The target is a ketosteroid isomerase family protein from Cyanobacteriota.

Target sequence: MSIANDISPTNESAATTDLTIEGIDEPVVLRYFETMNAGEYEATAVLFGDTGTMQPPFEQPIEGKEAIANYLEAEAKGMQLSPKEGIAESLDNDQTQIQVTGKVQTPLFGVNVSWIFLLSAEREILHTRIKLLASPQELLSLRR

Starting binder sequence: NNNVTIGGVTIAMVRRDMAFLERFIARFYAQNGRATPEDEEEGRIVLAPYERLRALLERLLALQ

Computed backbone of the complex, before any changes:
């Protein structure tokens, strides 16, 4: 006769924040946004594979953990990322493509954004591309 | 002077955000004549907040 179950109240590892993204339950993607919003850019960078890349708008891809961390320290402070919803697509070799839409804001301005992640079978980020969006209507159409 | 603000916003905050946007604007113009339609749309998206920040900076500097 079971007495009490589900009493493990403090399993607050990667999924402890209130951050949710409708349609997305990949822990590495949630952690990307959590660490970015916490300003913990070395923690963000370790989510990438050793040759993983981050491509901001209008820029060439930035390759490697150290380069990504350095870029984020220089450029991302003061930004709040508000991912809202996304779509995941399974690919060959157990890779996954994830597109997330939402906003990036500072106290002074905000823009609509799409993040496109490519995840390895080991759930490391191989590539993420950040694109600016003009309107909410474009949020998911850009995945085509 | 250093403490001049509008709504809690300082000159340093505005200049940081303008410098961030300027990187994207400069990259967009470097593609002049060769920008894709996507590049042109992204350029327009960053210009609007940039112009608002520039106007705010002018107001802050006038109070200095």
């Amino acid at each position: 006769m079971s007495i009490a179950n589900d009493i493990s109240p403090t399993n607050e590892s990667a999924a402890t924040t209130d951050l949710t993204i409708e349609g997305i339950d990949e822990p590495v993607v949630l952690r990307y946004f959590e660490t970015m919003n916490a300003g913990e850019y070395e923690a963000t960078a370790v989510l990438f594979g050793d040759t993983g890349t981050m491509q901001p708008p209008f820029e060439q891809p930035i390759e490697g953990k150290e380069a990504i961390a350095n870029y984020l320290e220089a450029e991302a402070k003061g930004m709040q990322l508000s991912p809202k919803e996304g779509i995941a697509e399974s690919l060959d070799n157990d890779q996954t493509q994830i597109q997330v839409t939402g906003k990036v804001q500072t106290p002074l301005f905000g823009v609509n954004v799409s993040w496109i992640f490519l995840l390895s079978a080991e759930r490391e980020i191989l590539h993420t591309r950040i694109k600016l969006l003009a309107s909410p209507q474009e949020l998911l159409s850009l995945r085509r | 002077n250093n403490n001049v603000t509008i709504g809690g916003v300082t000159i340093a905050m505005v200049r940081r955000d303008m410098a961030f946007l300027e990187r994207f604007i400069a990259r967009f113009y470097a593609q002049n004549g060769r920008a894709t339609p996507e590049d042109e749309e992204e350029g327009r998206i960053v210009l609007a907040p940039y112009e608002r920040l520039r106007a705010l900076l002018e107001r802050l500097l006038a109070l200095q």

Every structure and binding outcome here is computed rather than measured.

## Variant 1: position 24

The starting binder is the first reference. Its F24, in helix 1, rests against target P57 and F58. What follows from swapping F to N at position 24?

Prediction: The variant scores below the reference. It cannot be placed reliably on the target, but a small polar amide probably suits these nonpolar loop residues less well than a ring.

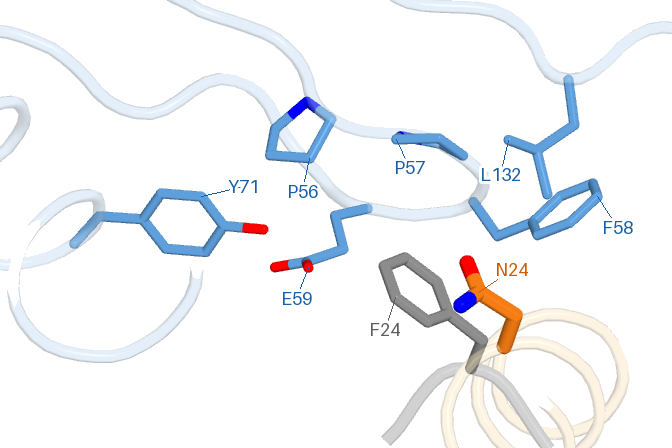
F to N at position 24 near target P57 and F58, with the old side chain gray, the new one orange and target residues blue. In every panel, a dashed line is a polar contact in that particular model; the text goes by what most predictions agree on, which may be fewer bonds.

## Variant 2: position 14

Binder V14, in helix 1, only grazes target L108. How does V to T at position 14 fare?

Prediction: Predicted affinity falls, and the binding arrangement becomes uncertain. Threonine is about the size of valine, so its added polarity beside a leucine may be the cost.

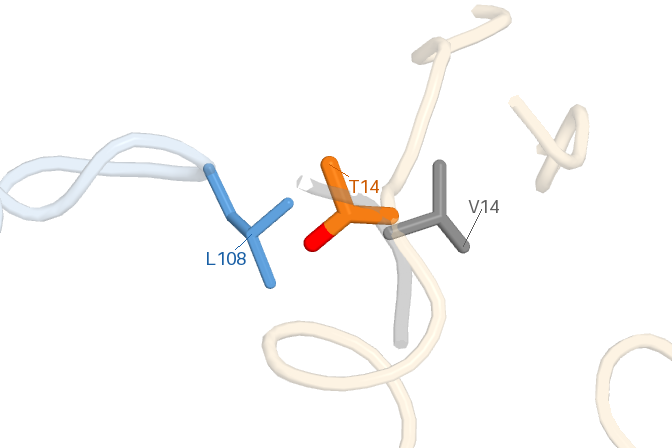
V to T at position 14, beside target L108.

## Variant 3: position 42

In helix 2, binder E42 touches target F58 and L132 and hydrogen-bonds to the L132 backbone. What does E to L at position 42 do?

Prediction: The swap is predicted to be tolerated, without displacing the reference. Leucine meets target L132, L133 and A134. This nonpolar contact may offset losing both the hydrogen bond and binder E38's salt bridge to target K131.

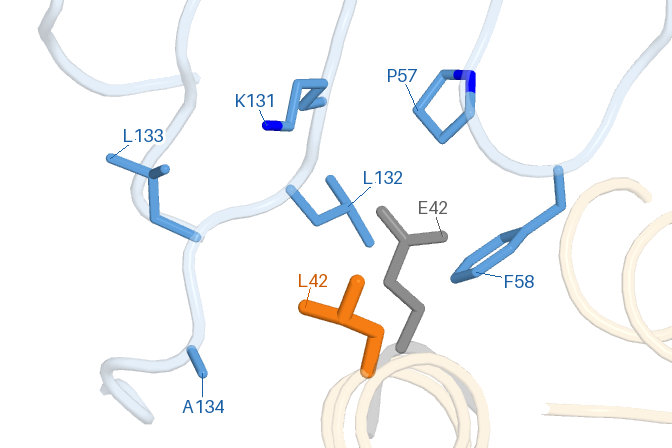
E to L at position 42, with target F58, L132, L133 and A134.

## Variant 4: position 31

Binder Q31, in helix 1, has no consistent partner on the target. Does Q to L at position 31 matter?

Prediction: This is a large predicted gain, and the variant becomes the reference. L31 brushes target F58, perhaps extending the nonpolar surface around it, though so light a contact hardly explains the effect. Elsewhere, binder V14 and D17 gain contacts with target L108, and binder R27 leaves target F58 and pairs with E75.

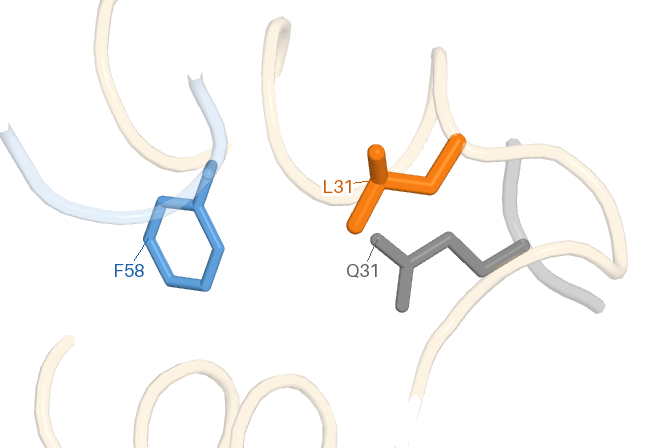
Q to L at position 31, beside target F58.

## Variant 5: position 17

Binder D17, in helix 1, hydrogen-bonds to target T106 and the L108 backbone while touching L108 and F109. What comes of D to E at position 17?

Prediction: The variant scores about level with the reference and is not adopted. Glutamate keeps the same contacts, suggesting that this loop accommodates either length of acidic side chain.

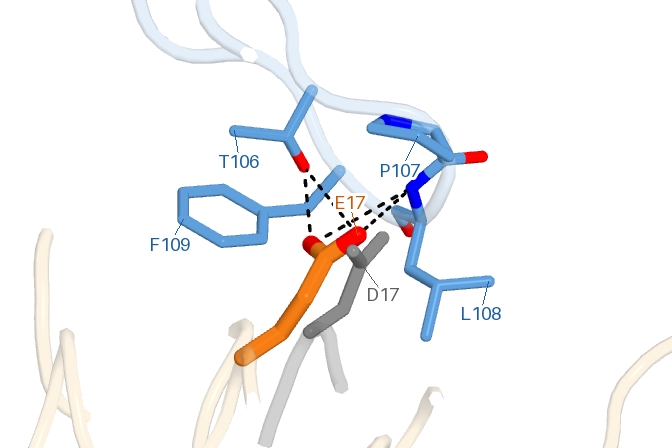
D to E at position 17, with target T106, L108 and F109.

## Variant 6: position 42

Binder E42 still lies against target F58 and bonds to the L132 backbone. How does E to W at position 42 compare?

Prediction: Predicted affinity falls sharply. No dependable model of the complex emerges, but the bulky indole may not fit where glutamate and leucine do.

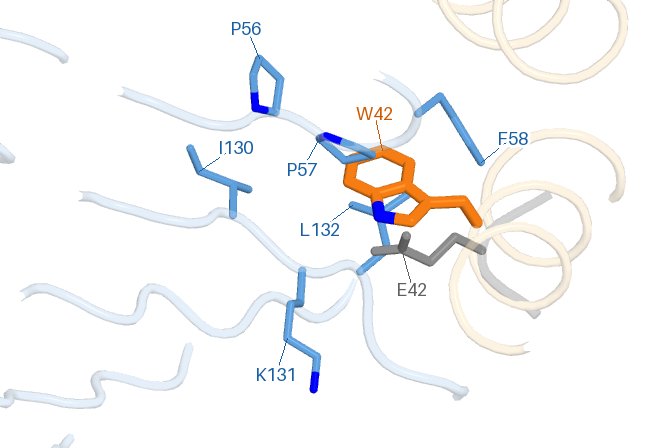
E to W at position 42, overlaid on the reference's pose near target F58, K131 and L132.

## Variant 7: position 27

Binder R27, in helix 1, forms salt bridges with target E59 and E75. What is expected from R to V at position 27?

Prediction: The swap is expected to reduce affinity. Valine touches target F58 and E59 but cannot pair with either acid, which probably accounts for the loss.

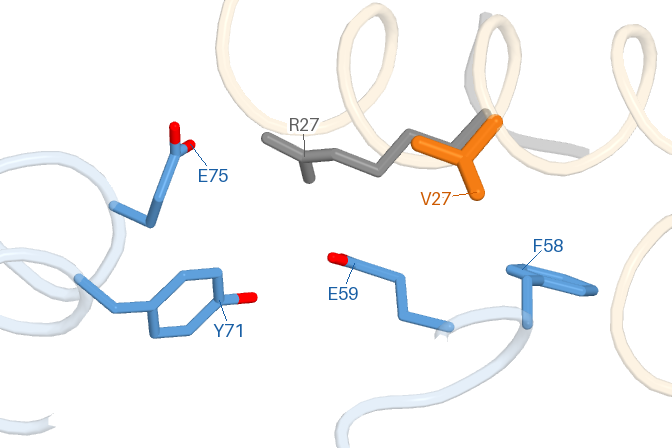
R to V at position 27, with target F58, E59 and E75.

## Variant 8: position 27

With binder R27 again bridging target E59 and E75, what about R to Q at position 27?

Prediction: The result is a predicted loss. Glutamine contacts target F58 and E59, and binder R23 picks up a salt bridge to E59. Neither seems to replace a positive charge at position 27.

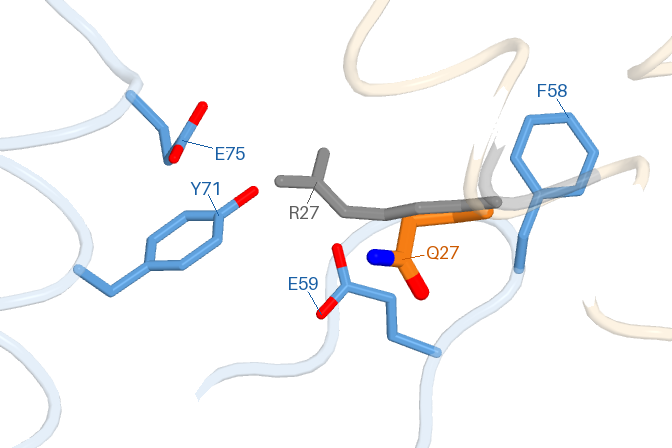
R to Q at position 27, with target F58, E59 and E75.

## Variant 9: position 28

Binder F28, in helix 1, leans on target F58. What happens with F to Y at position 28?

Prediction: The variant scores far below the reference, and its placement is uncertain. Tyrosine adds only a hydroxyl, which may lack room or a hydrogen-bond partner here.

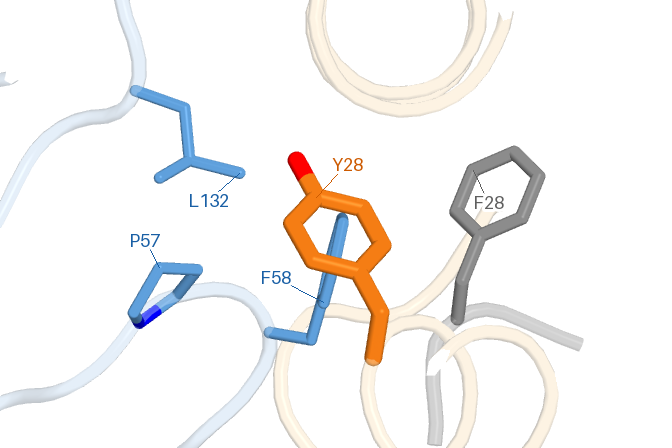
F to Y at position 28, overlaid on the reference's pose near target P57, F58 and L132.

## Variant 10: position 42

Binder E42 sits against target F58 and L132. What is the effect of E to R at position 42?

Prediction: The swap is predicted to be severely damaging, leaving no trustworthy binding geometry. As with tryptophan, size may be the problem, and nearby target K131 could also repel the positive charge.

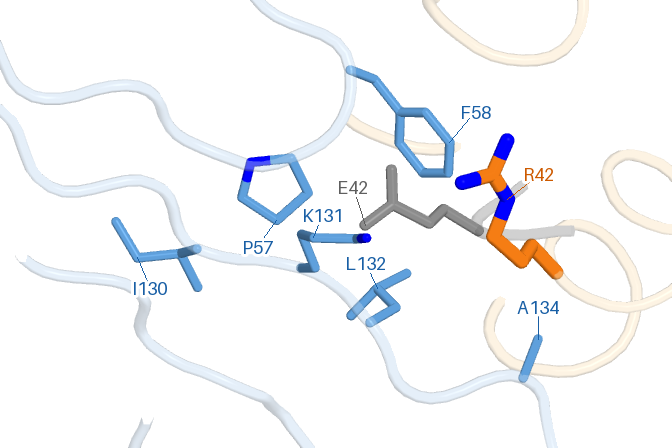
E to R at position 42, with target F58, K131 and L132.

## Variant 11: position 24

In the current reference, binder F24 contacts target F58. How does F to L at position 24 fare?

Prediction: A large predicted loss follows. Leucine reaches target F58 and L132, while binder I45 loses target V111. The contacts explain little, though the flat aromatic shape may matter beyond simple hydrophobicity.

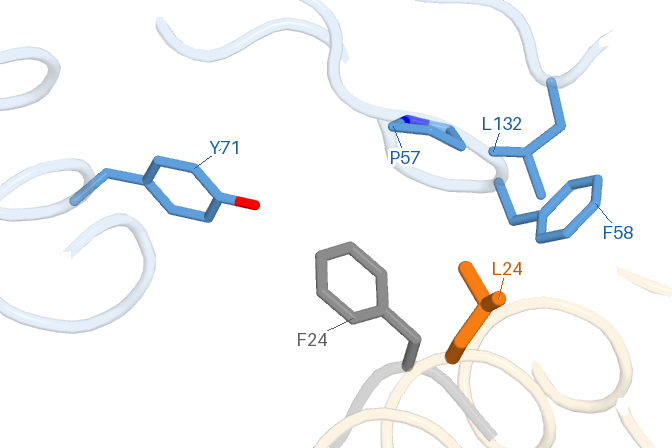
F to L at position 24, with target P57, F58 and L132.

## Variant 12: position 17

Binder D17 hydrogen-bonds to target T106 and the L108 backbone. What does D to Q at position 17 bring?

Prediction: Predicted affinity falls. Glutamine keeps both bonds and touches target P107 in place of F109, while binder V14 loses target L108. Since the similarly sized glutamate is tolerated, the acidic group seems to matter.

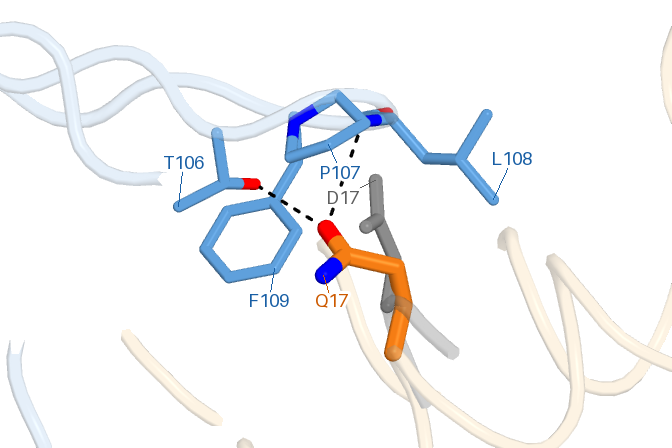
D to Q at position 17, with target T106, P107, L108 and F109.

## Variant 13: position 39

Binder D39, in helix 2, makes only glancing contact with target F58. What follows from D to Y at position 39?

Prediction: The swap is expected to reduce affinity greatly. Tyrosine also only skims F58, while binder V14's contact and D17's hydrogen bond with target L108 disappear. The larger ring may shift how the binder sits.

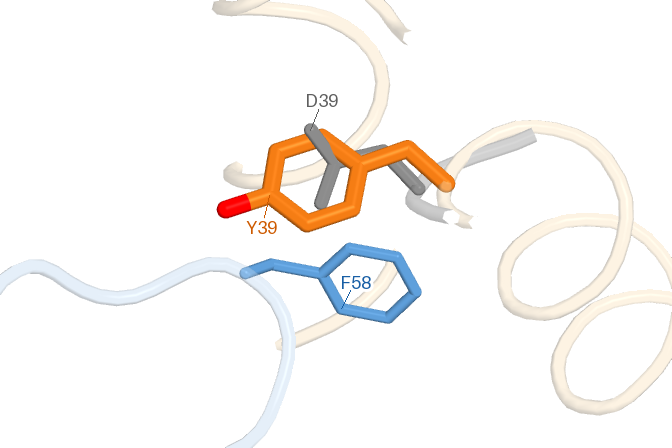
D to Y at position 39, beside target F58.

## Variant 14: position 53

Binder L53, in helix 2, nestles against target L108. How does L to Y at position 53 compare?

Prediction: It scores far below the reference. Tyrosine touches target L108 and F109, but binder V14, I45 and V46 lose target L108, V111 and F58, respectively. Extra bulk here plausibly loosens packing elsewhere.

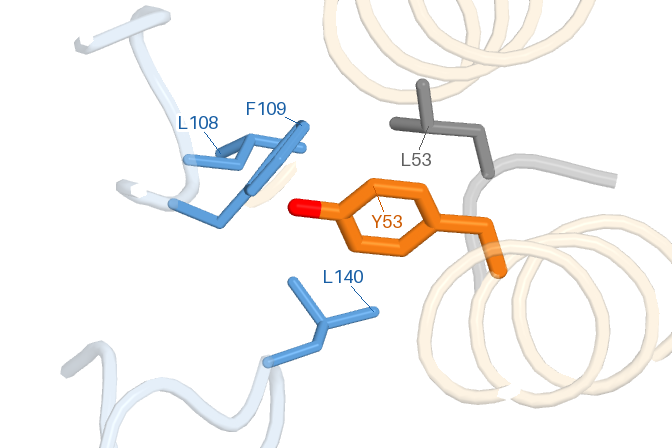
L to Y at position 53, with target L108, F109 and L140.

## Variant 15: position 20

Binder F20, in helix 1, presses against target M79 and F109. What happens with F to I at position 20?

Prediction: Predicted affinity rises, and this variant, which retains L31, becomes the reference. Isoleucine only lightly contacts target K77, G78, M79, T106 and F109, but binder F24 now reaches target P57 and M79. A smaller neighbor may let that ring settle closer.

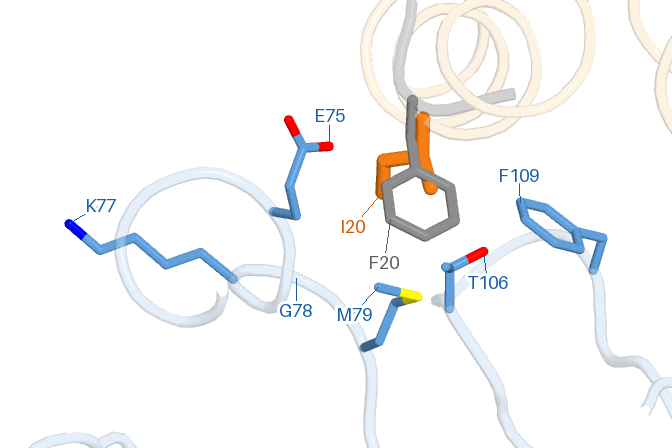
F to I at position 20, with target K77, G78, M79, T106 and F109.

## Variant 16: position 38

Binder E38, in helix 2, forms salt bridges with target R129 and K131. What is expected from E to Q at position 38?

Prediction: Predicted affinity is essentially unchanged, and the reference keeps E38. Glutamine makes only faint contact with both residues, so these salt bridges appear to add little, perhaps because water competes for the charges.

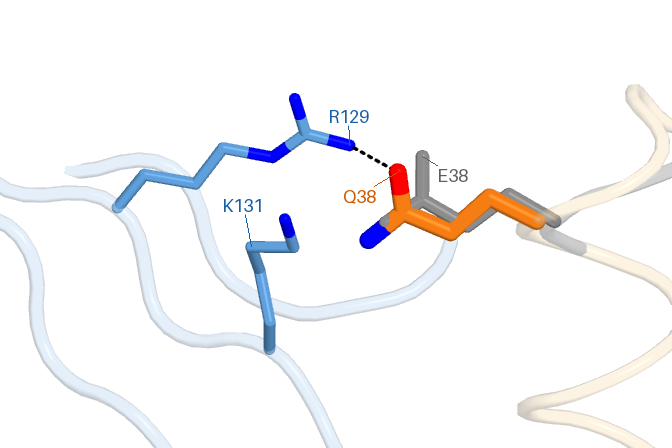
E to Q at position 38, with target R129 and K131.

## Variant 17: position 24

Alongside I20, binder F24 contacts target P57, F58 and M79. What does F to L at position 24 do in this setting?

Prediction: The swap is again predicted to be very damaging, and the reference stands. The complex cannot be modelled with confidence, but every replacement tried here points to a preference for the aromatic ring.

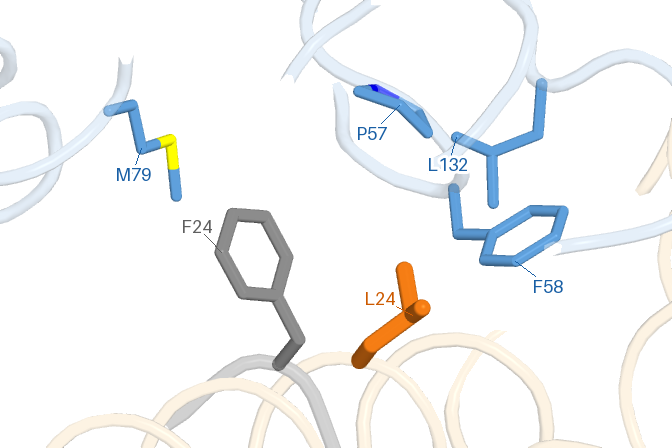
F to L at position 24, with target P57, F58, M79 and L132.

## What the target wants

The best design carries Q to L at position 31 and F to I at position 20. It scores far above the start, and its interface is predicted with confidence.

Final binder sequence: NNNVTIGGVTIAMVRRDMAILERFIARFYALNGRATPEDEEEGRIVLAPYERLRALLERLLALQ

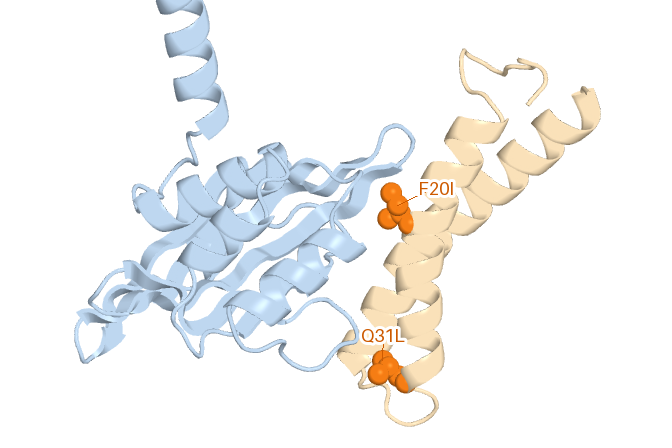
The final complex, with the target pale blue, the binder pale orange and the changed side chains, I20 and L31, as orange spheres.

The predictions favor a nonpolar cluster around target F58, with phenylalanine at binder positions 24 and 28 and leucine at 31. Nearby, they prefer isoleucine to phenylalanine at 20. Along the target loop from T106 to F109, they favor an acid at binder position 17 and modest nonpolar side chains at 14 and 53. Target E59 and E75 are best matched by arginine at binder position 27. Position 42 accepts glutamate or leucine, and the charge at 38 appears optional.

The predictions argue against bulky replacements at binder positions 39, 42 and 53, hydroxyls at 14 and 28, removing the charge at 17 or 27, and giving up the ring at 24.